# Single swaps in a nanobody against a plant RRM domain

The site on this RRM domain-containing protein from Pentapetalae posed a mixed chemical problem. Acidic and amide side chains projected from its helices, while leucines lay along a neighbouring strand and loop. A binder therefore had to supply polar partners and cover nonpolar surface within one small area.

Target sequence: MFDADLAIDCLLQEQAEKPVDGGPCSTLFIANLGPNCTEDELKQALSQYPGFNMLILRAKSGMPVAFADFEEIEQANKVMEELQGSLLPSSDRGGMHIEYARSKMRKR

Starting nanobody sequence: QVQLVETGGGLVQTGGSLRLSCKASGRTSSVVNMGWFRQAPGKERDFVAKINLDIGLITYADSVKGRFTISRDNASNMVYLLMNNLKPEDTAVYYCAASLQRGGPTKYAEEYDYWGQGTQVTVSS

Modelled complex:
């Protein structure tokens, strides 16, 4: 049974605890989302890109963060390059900050 | 076919403002992205801004972020570029571009299918 809340807790813990090594990952961590960002809004932007697999969003404390999973590293790289700093309709203080997740999201 | 016509270019002083307009005509319902590029003399055509018309996603080049605003008028097939706090390095021919491709048209000119003729923007010191 997949539990998205448990999965994002694990991903967030790894994001905080693992050293920044700059190595590529096919899962992206997305921050600086507007307080009203919804999973559907972000999914629409990501689904434009090939290889998008799954998105988990945490809307904690009015500062949402998300992890987005892709099939291949090269697909995640293209998304990071193209969407870095981009604005969603919900954005209110600049654009998305995107970096590699420090752990790959588990697939089903 | 889609035709793009830019207007609003001209001469402006450093620190000034200018608004460019791009009118799209023809088979515009197929357009997914519209954007602005610019080309200074002797340089390559550089990305300025884009907007995804379906989902409202907006992207700016770092060099214009905070100074330029891309917007659109849903009813008129118009896309605008409001340029504030203009600098001499903003001097260029500005081009409107459109892409029919779903999935990630980018900061690269090669990803755009249609182009306007360009409008000159000159920022005097």
């Amino acid at each position: 049974m997949f539990d998205a809340d448990l999965a994002i807790d694990c991903l967030l813990q790894e994001q905080a605890e693992k050293p920044v090594d700059g190595g590529p990952c096919s899962t992206l961590f997305i921050a600086n989302l507007g307080p009203n960002c919804t999973e559907d809004e972000l999914k629409q932007a990501l689904s434009q890109y090939p290889g998008f697999n799954m998105l988990i969003l945490r809307a904690k404390s009015g500062m949402p963060v998300a992890f987005a999973d892709f099939e291949e590293i090269e697909q995640a790289n293209k998304v990071m390059e193209e969407l870095q700093g981009s604005l969603l309709p919900s954005s209110d203080r600049g654009g998305m900050h995107i970096e590699y997740a420090r752990s790959k999201m588990r697939k089903r | 076919q889609v035709q793009l016509v830019e207007t609003g270019g001209g001469l402006v002083q450093t620190g000034g403002s200018l608004r460019l307009s791009c009118k799209a005509s023809g088979r515009t319902s197929s357009v997914v992205n519209m954007g602005w590029f610019r080309q200074a003399p002797g340089k390559e055509r550089d990305f300025v801004a884009k907007i995804n018309l379906d989902i409202g996603l907006i992207t700016y080049a770092d060099s214009v972020k905070g100074r330029f605003t891309i917007s659109r008028d849903n009813a008129s097939n118009m896309v605008y570029l409001l340029m504030n706090n203009l600098k001499p390095e903003d001097t260029a021919v500005y081009y409107c571009a459109a892409s029919l491709q779903r999935g990630g048209p980018t900061k690269y000119a090669e990803e755009y299918d249609y182009w306007g003729q360009g409008t000159q923007v000159t920022v005097s010191s």

Residues were numbered sequentially along each chain, without an antibody numbering scheme. All structures and all shifts in binding described here came from computation, and none was checked by experiment.

In the starting model, the binder's CDR2 made most of the contacts. N52 hydrogen-bonded to target Q48, I55 rested on target Q44 and A45, and L57 lay against target L83, S86 and L88. Binder I58 paired its backbone with target L87, which also met the side chains of I58 and framework Y60, and binder T59 hydrogen-bonded to target S86. From CDR3, K107 and Y108 formed hydrogen bonds with target E81. Each design introduced one swap into the running best and was compared with it.

## P105S

Predicted affinity rose when P105 in the binder's CDR3 became serine. The proline had only grazed target E82, and the serine was similarly peripheral, brushing target K78 and E82. These contacts did not explain the gain. Proline restricts the backbone and lacks an amide hydrogen, so its removal may have let the loop settle more favorably. The swap was carried forward.

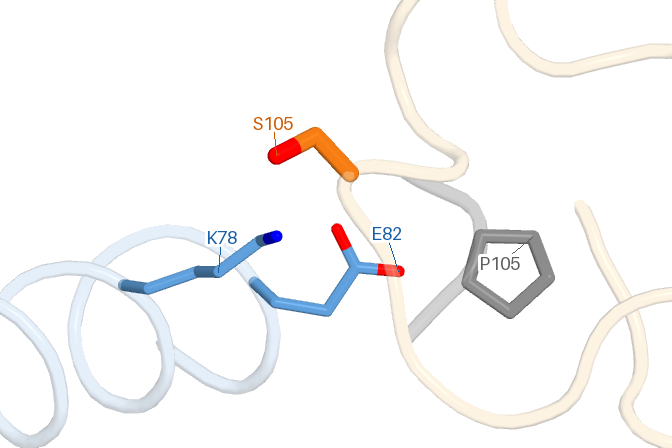
The P105S swap near target K78 and E82, with the old binder laid onto the new pose, the old side chain in gray, the new one in orange and target residues in blue. Here and below, any dashes link polar atoms that lie close in one sampled model; the discussion ignores those that don't recur across predictions.

## I58R

The CDR2 swap I58R was predicted to be neutral. Arginine preserved both the backbone pairing and the side-chain contact with target L87, and added a hydrogen bond to the backbone of target L88. Its long aliphatic stem probably stood in for isoleucine, while the new bond may have done no more than repay the cost of ordering and partly desolvating a charged group. The running best kept I58.

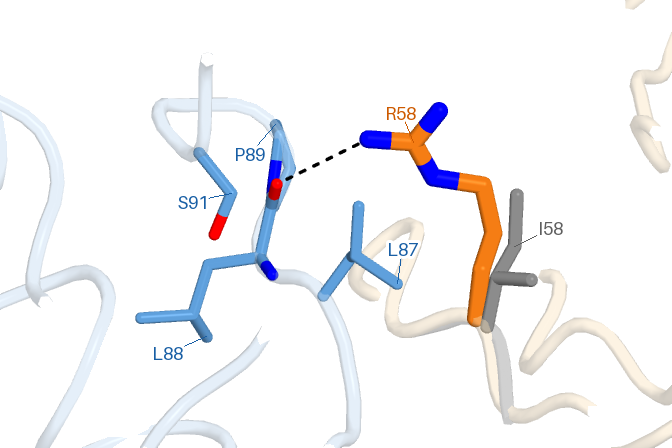
The I58R swap beside target L87, L88, P89 and S91.

## G56I

Replacing G56 in CDR2 with isoleucine was expected to hurt considerably. Glycine had sat at the margin of target L87 and P89. With isoleucine, the binder could not be placed reliably, so no new contacts could be assigned. A branched side chain may have crowded the site or disfavored a backbone conformation accessible to glycine. The swap was discarded.

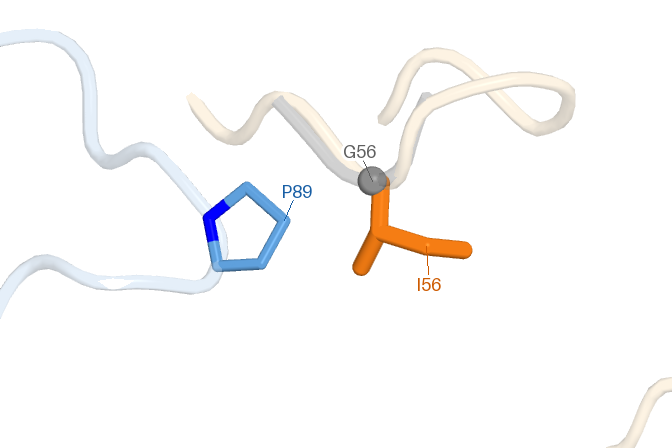
The G56I swap, shown with target P89.

## I55V

Shortening I55 in CDR2 to valine increased predicted affinity. Both residues lay against Q44 and A45 on a target helix, so the partners were unchanged and did not account for the difference. Valine retains the branched, nonpolar character of isoleucine with one carbon fewer, and may have fitted this helical surface more comfortably. V55 joined S105 in the running best.

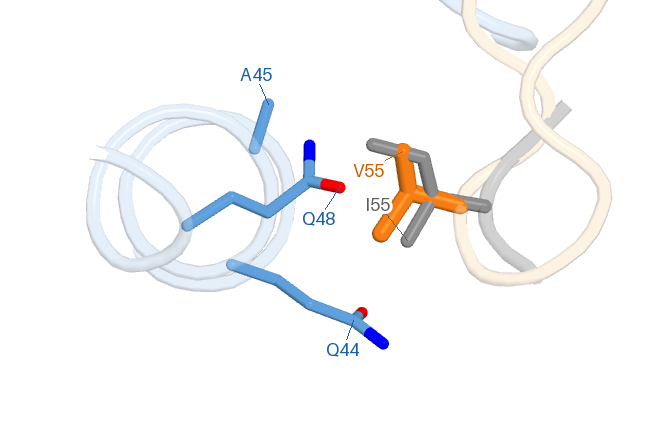
The I55V swap next to target Q44, A45 and Q48.

## Y108H

In CDR3, Y108H was predicted to be beneficial. Tyrosine had hydrogen-bonded to target E81, whereas histidine made no persistent contact with the target. Binder K107 also ceased to rest against target E82. The contacts thus offered no reason for the gain, although they suggested that the tyrosine bond was dispensable, as can happen when water solvates an exposed carboxylate equally well. The running best now carried V55, S105 and H108.

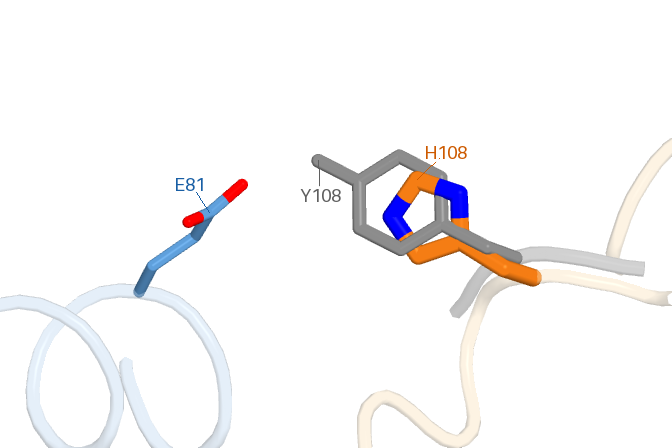
The Y108H swap, shown with target E81.

## G56Y

Predicted affinity fell sharply with tyrosine in place of CDR2 G56. Glycine had lightly touched target L87, L88 and P89. Tyrosine leaned on P89, and a salt bridge appeared between binder K50 and target E82. Aromatic rings often stack well on proline, but here the added contacts apparently failed to offset the cost of fitting a side chain into this part of the loop. G56 was retained.

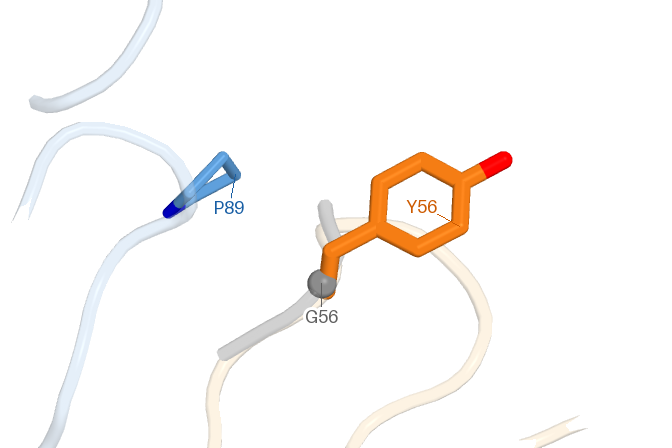
The G56Y swap beside target P89.

## G104P

The CDR3 swap G104P was predicted to be strongly deleterious. Glycine had made only glancing contact with target Y49 and E82, while proline sat firmly against Y49. Despite this closer contact, exchanging the most flexible residue for the most constrained may have distorted the loop. The running best was unchanged.

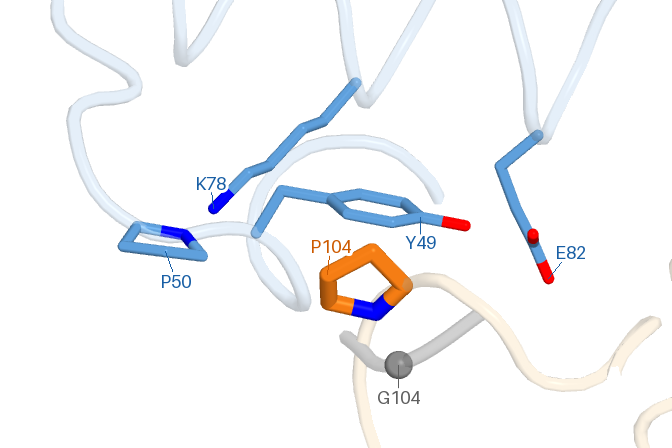
The G104P swap among target Y49, P50, K78 and E82.

## T106K

Substituting lysine for T106 in CDR3 caused a large decrease in predicted affinity. In the running best, threonine engaged target E82 through its backbone, its hydroxyl and close packing. The lysine design yielded no dependable model of the complex. Although a positive charge might seem suited to glutamate, a long, flexible side chain probably could not reproduce this short-range fit. The swap was not kept.

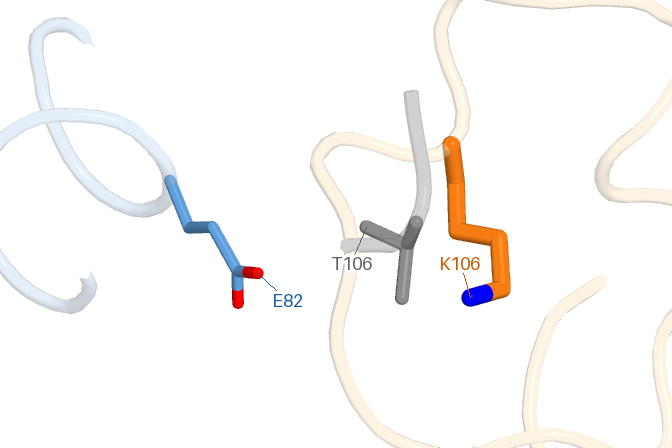
The T106K swap, shown with target E82.

## T106S

With serine at the same CDR3 position, T106S, predicted affinity fell steeply. Serine maintained the backbone and side-chain hydrogen bonds to target E82 but lost threonine's packing against it. Elsewhere, binder L57 gained contact with target A45 and lost it with target S86. The threonine methyl group therefore seemed important, perhaps both for covering the glutamate side chain and for orienting the hydroxyl. T106 stayed in place.

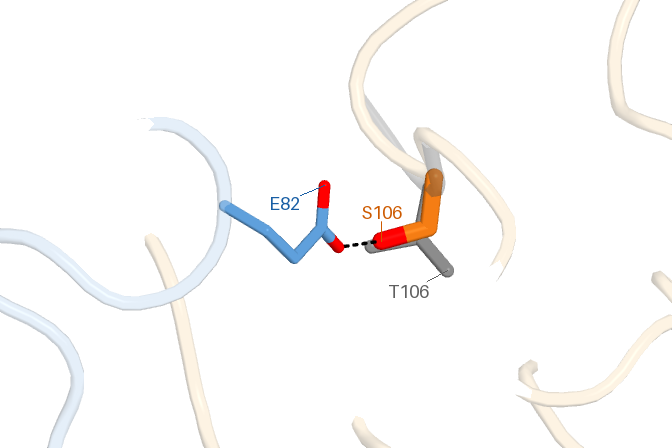
The T106S swap next to target E82.

## L57S

L57S, in CDR2, was expected to hurt binding severely. Leucine had spanned target L83, S86 and L88, and with serine the position of the binder became uncertain. A small polar side chain would leave this largely hydrophobic patch poorly covered, which suggested that L57 served as an anchor. The leucine was retained.

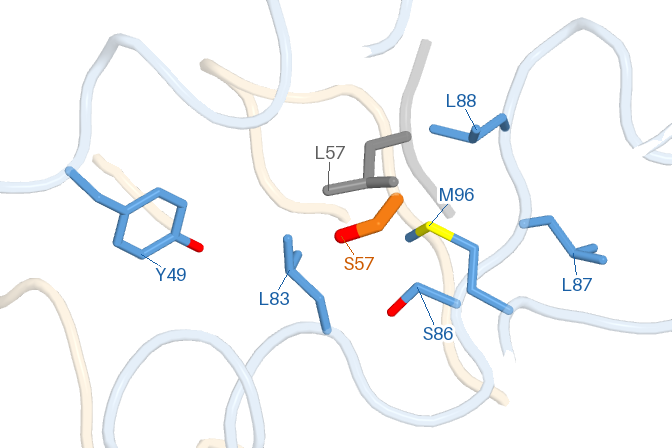
The L57S swap, shown with target Y49, L83, S86, L87, L88 and M96.

## G56R

Predicted affinity decreased when CDR2 G56 was changed to arginine. Glycine's faint contacts with target L87, L88 and P89 gave way to packing against P89, and binder K50 again formed a salt bridge with target E82. The penalty was smaller than with isoleucine or tyrosine, possibly because arginine is slender near the backbone and can bend away. Branched, aromatic and charged replacements had all fared worse, consistent with a need for glycine's small size or backbone freedom. The swap was rejected.

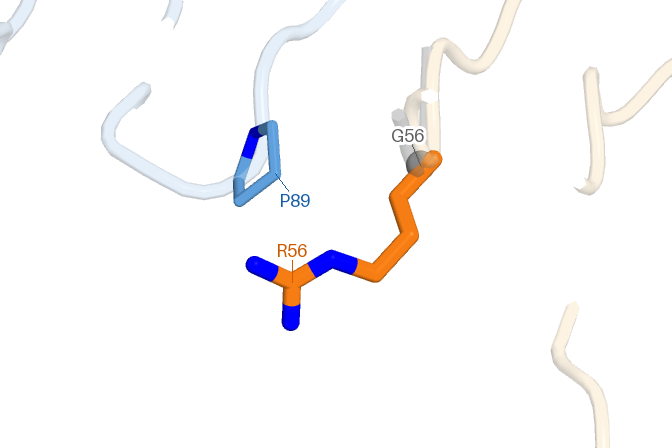
The G56R swap beside target P89.

## T106D

Aspartate in place of CDR3 T106 was predicted to be highly deleterious. The backbone hydrogen bond to target E82 survived, but the side-chain bond and packing were lost, and the new carboxylate lay close to that of E82. Charge repulsion probably added to the loss of fit. Together with the lysine and serine designs, this pointed to a preference for both a hydroxyl and a compact nonpolar group. The running best kept threonine.

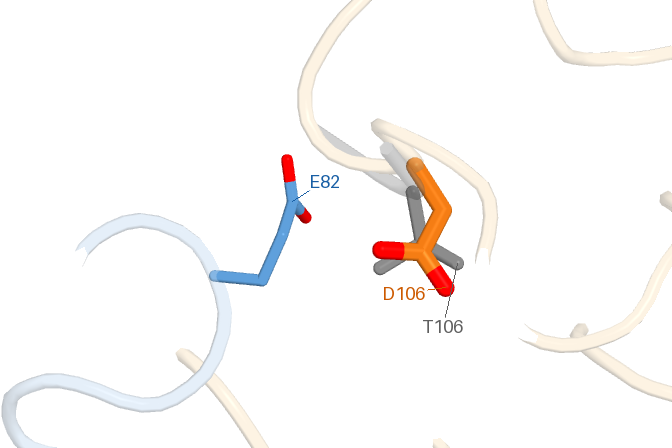
The T106D swap next to target E82.

## G104L

Changing G104 in CDR3 to leucine lowered predicted affinity substantially. Like glycine, leucine merely skimmed target Y49 and E82, and the salt bridge between binder K50 and target E82 appeared once more. The contacts did not explain the loss. Since both leucine and proline were unfavorable, the loop may have depended on a conformation that glycine adopts most easily. G104 was retained.

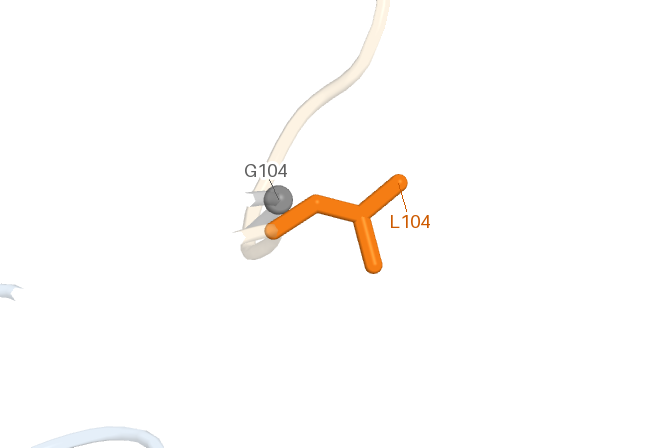
The G104L swap, with no target residue close enough to be drawn.

## G103L

At the adjacent CDR3 position, G103L produced a large fall in predicted affinity. Glycine had lain at the edge of target Q48, Y49 and P50, whereas leucine pressed against Q48 and P50. The extra packing brought no net benefit, perhaps because the bulk displaced the loop or restricted its backbone. The swap was set aside.

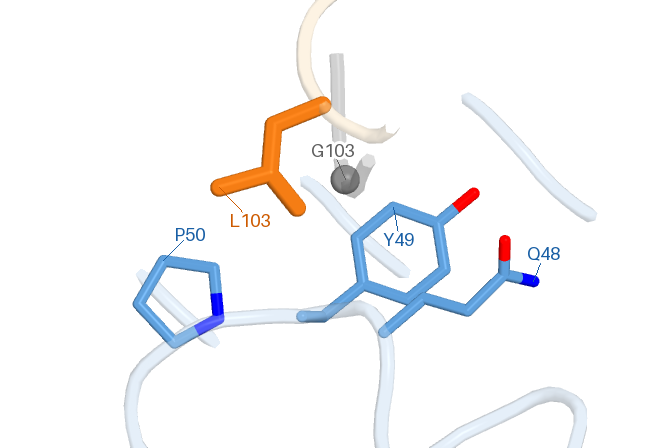
The G103L swap near target Q48, Y49 and P50.

## I58T

The CDR2 swap I58T was expected to hurt. Threonine kept the backbone pairing with target L87 but lost the side-chain packing against it. Binder K50 gained its salt bridge to target E82, and binder K107 regained contact with the same glutamate, without making up the difference. Given that arginine had been tolerated, position 58 appeared to need enough aliphatic reach to cover L87. Isoleucine remained in the running best.

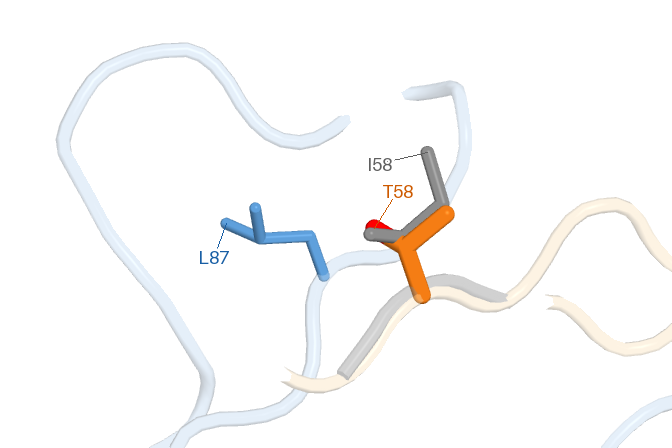
The I58T swap beside target L87.

## K107N

Predicted affinity decreased greatly when K107 in CDR3 became asparagine. Lysine had hydrogen-bonded to the backbone of target E81, while the shorter, neutral asparagine only brushed target E81 and E82. The salt bridge from binder K50 to target E82 formed here too. Lysine's reach, and probably its positive charge beside these acidic residues, seemed to suit the site. The swap was not adopted.

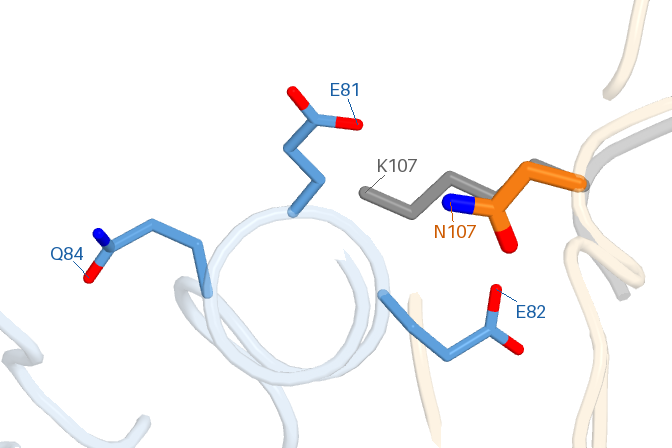
The K107N swap near target E81, E82 and Q84.

## The combined swaps I55V, P105S and Y108H

The best design overall carried I55V, P105S and Y108H. Its predicted affinity was much higher than that of the starting nanobody, and its interface was modelled with moderate confidence.

Final nanobody sequence: QVQLVETGGGLVQTGGSLRLSCKASGRTSSVVNMGWFRQAPGKERDFVAKINLDVGLITYADSVKGRFTISRDNASNMVYLLMNNLKPEDTAVYYCAASLQRGGSTKHAEEYDYWGQGTQVTVSS

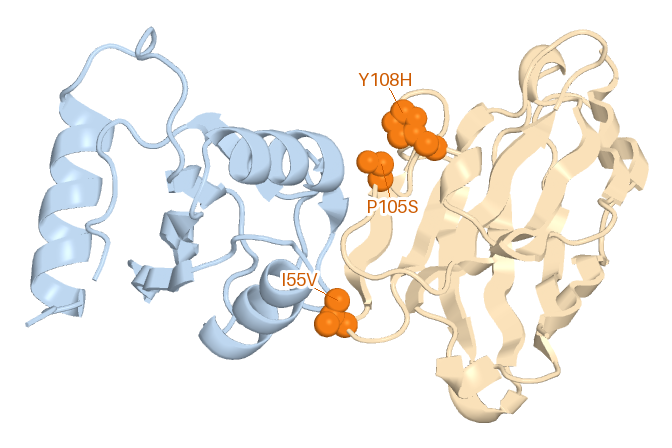
The whole final complex, with the target in pale blue, the binder in pale orange and the side chains that differ from the start as orange spheres.

## What the predictions favored at this site

The predictions favored a nonpolar CDR2 surface paired with a closely fitted polar segment of CDR3. In CDR2, this meant leucine at 57 over target L83, S86 and L88, a side chain at 58 long enough to cover target L87 above the backbone pairing, and compact valine at 55 against target Q44 and A45. Binder N52, T59 and Y60 kept their contacts with target Q48, S86 and L87, respectively, but were never varied.

In CDR3, the predictions favored threonine at 106, which both hydrogen-bonded to and packed against target E82, and lysine at 107, which reached the backbone of target E81. Serine at 105 and histidine at 108 were preferred to the original residues, although neither made a firm target contact.

The changes to avoid were replacing the binder's glycines at 56, 103 and 104, putting small polar residues at 57 or 58, shortening K107, and removing the methyl group or adding a charge at 106. Extra contacts alone were a poor guide: neither new packing at the glycine positions nor the salt bridge from binder K50 to target E82 ever accompanied a rise in predicted affinity.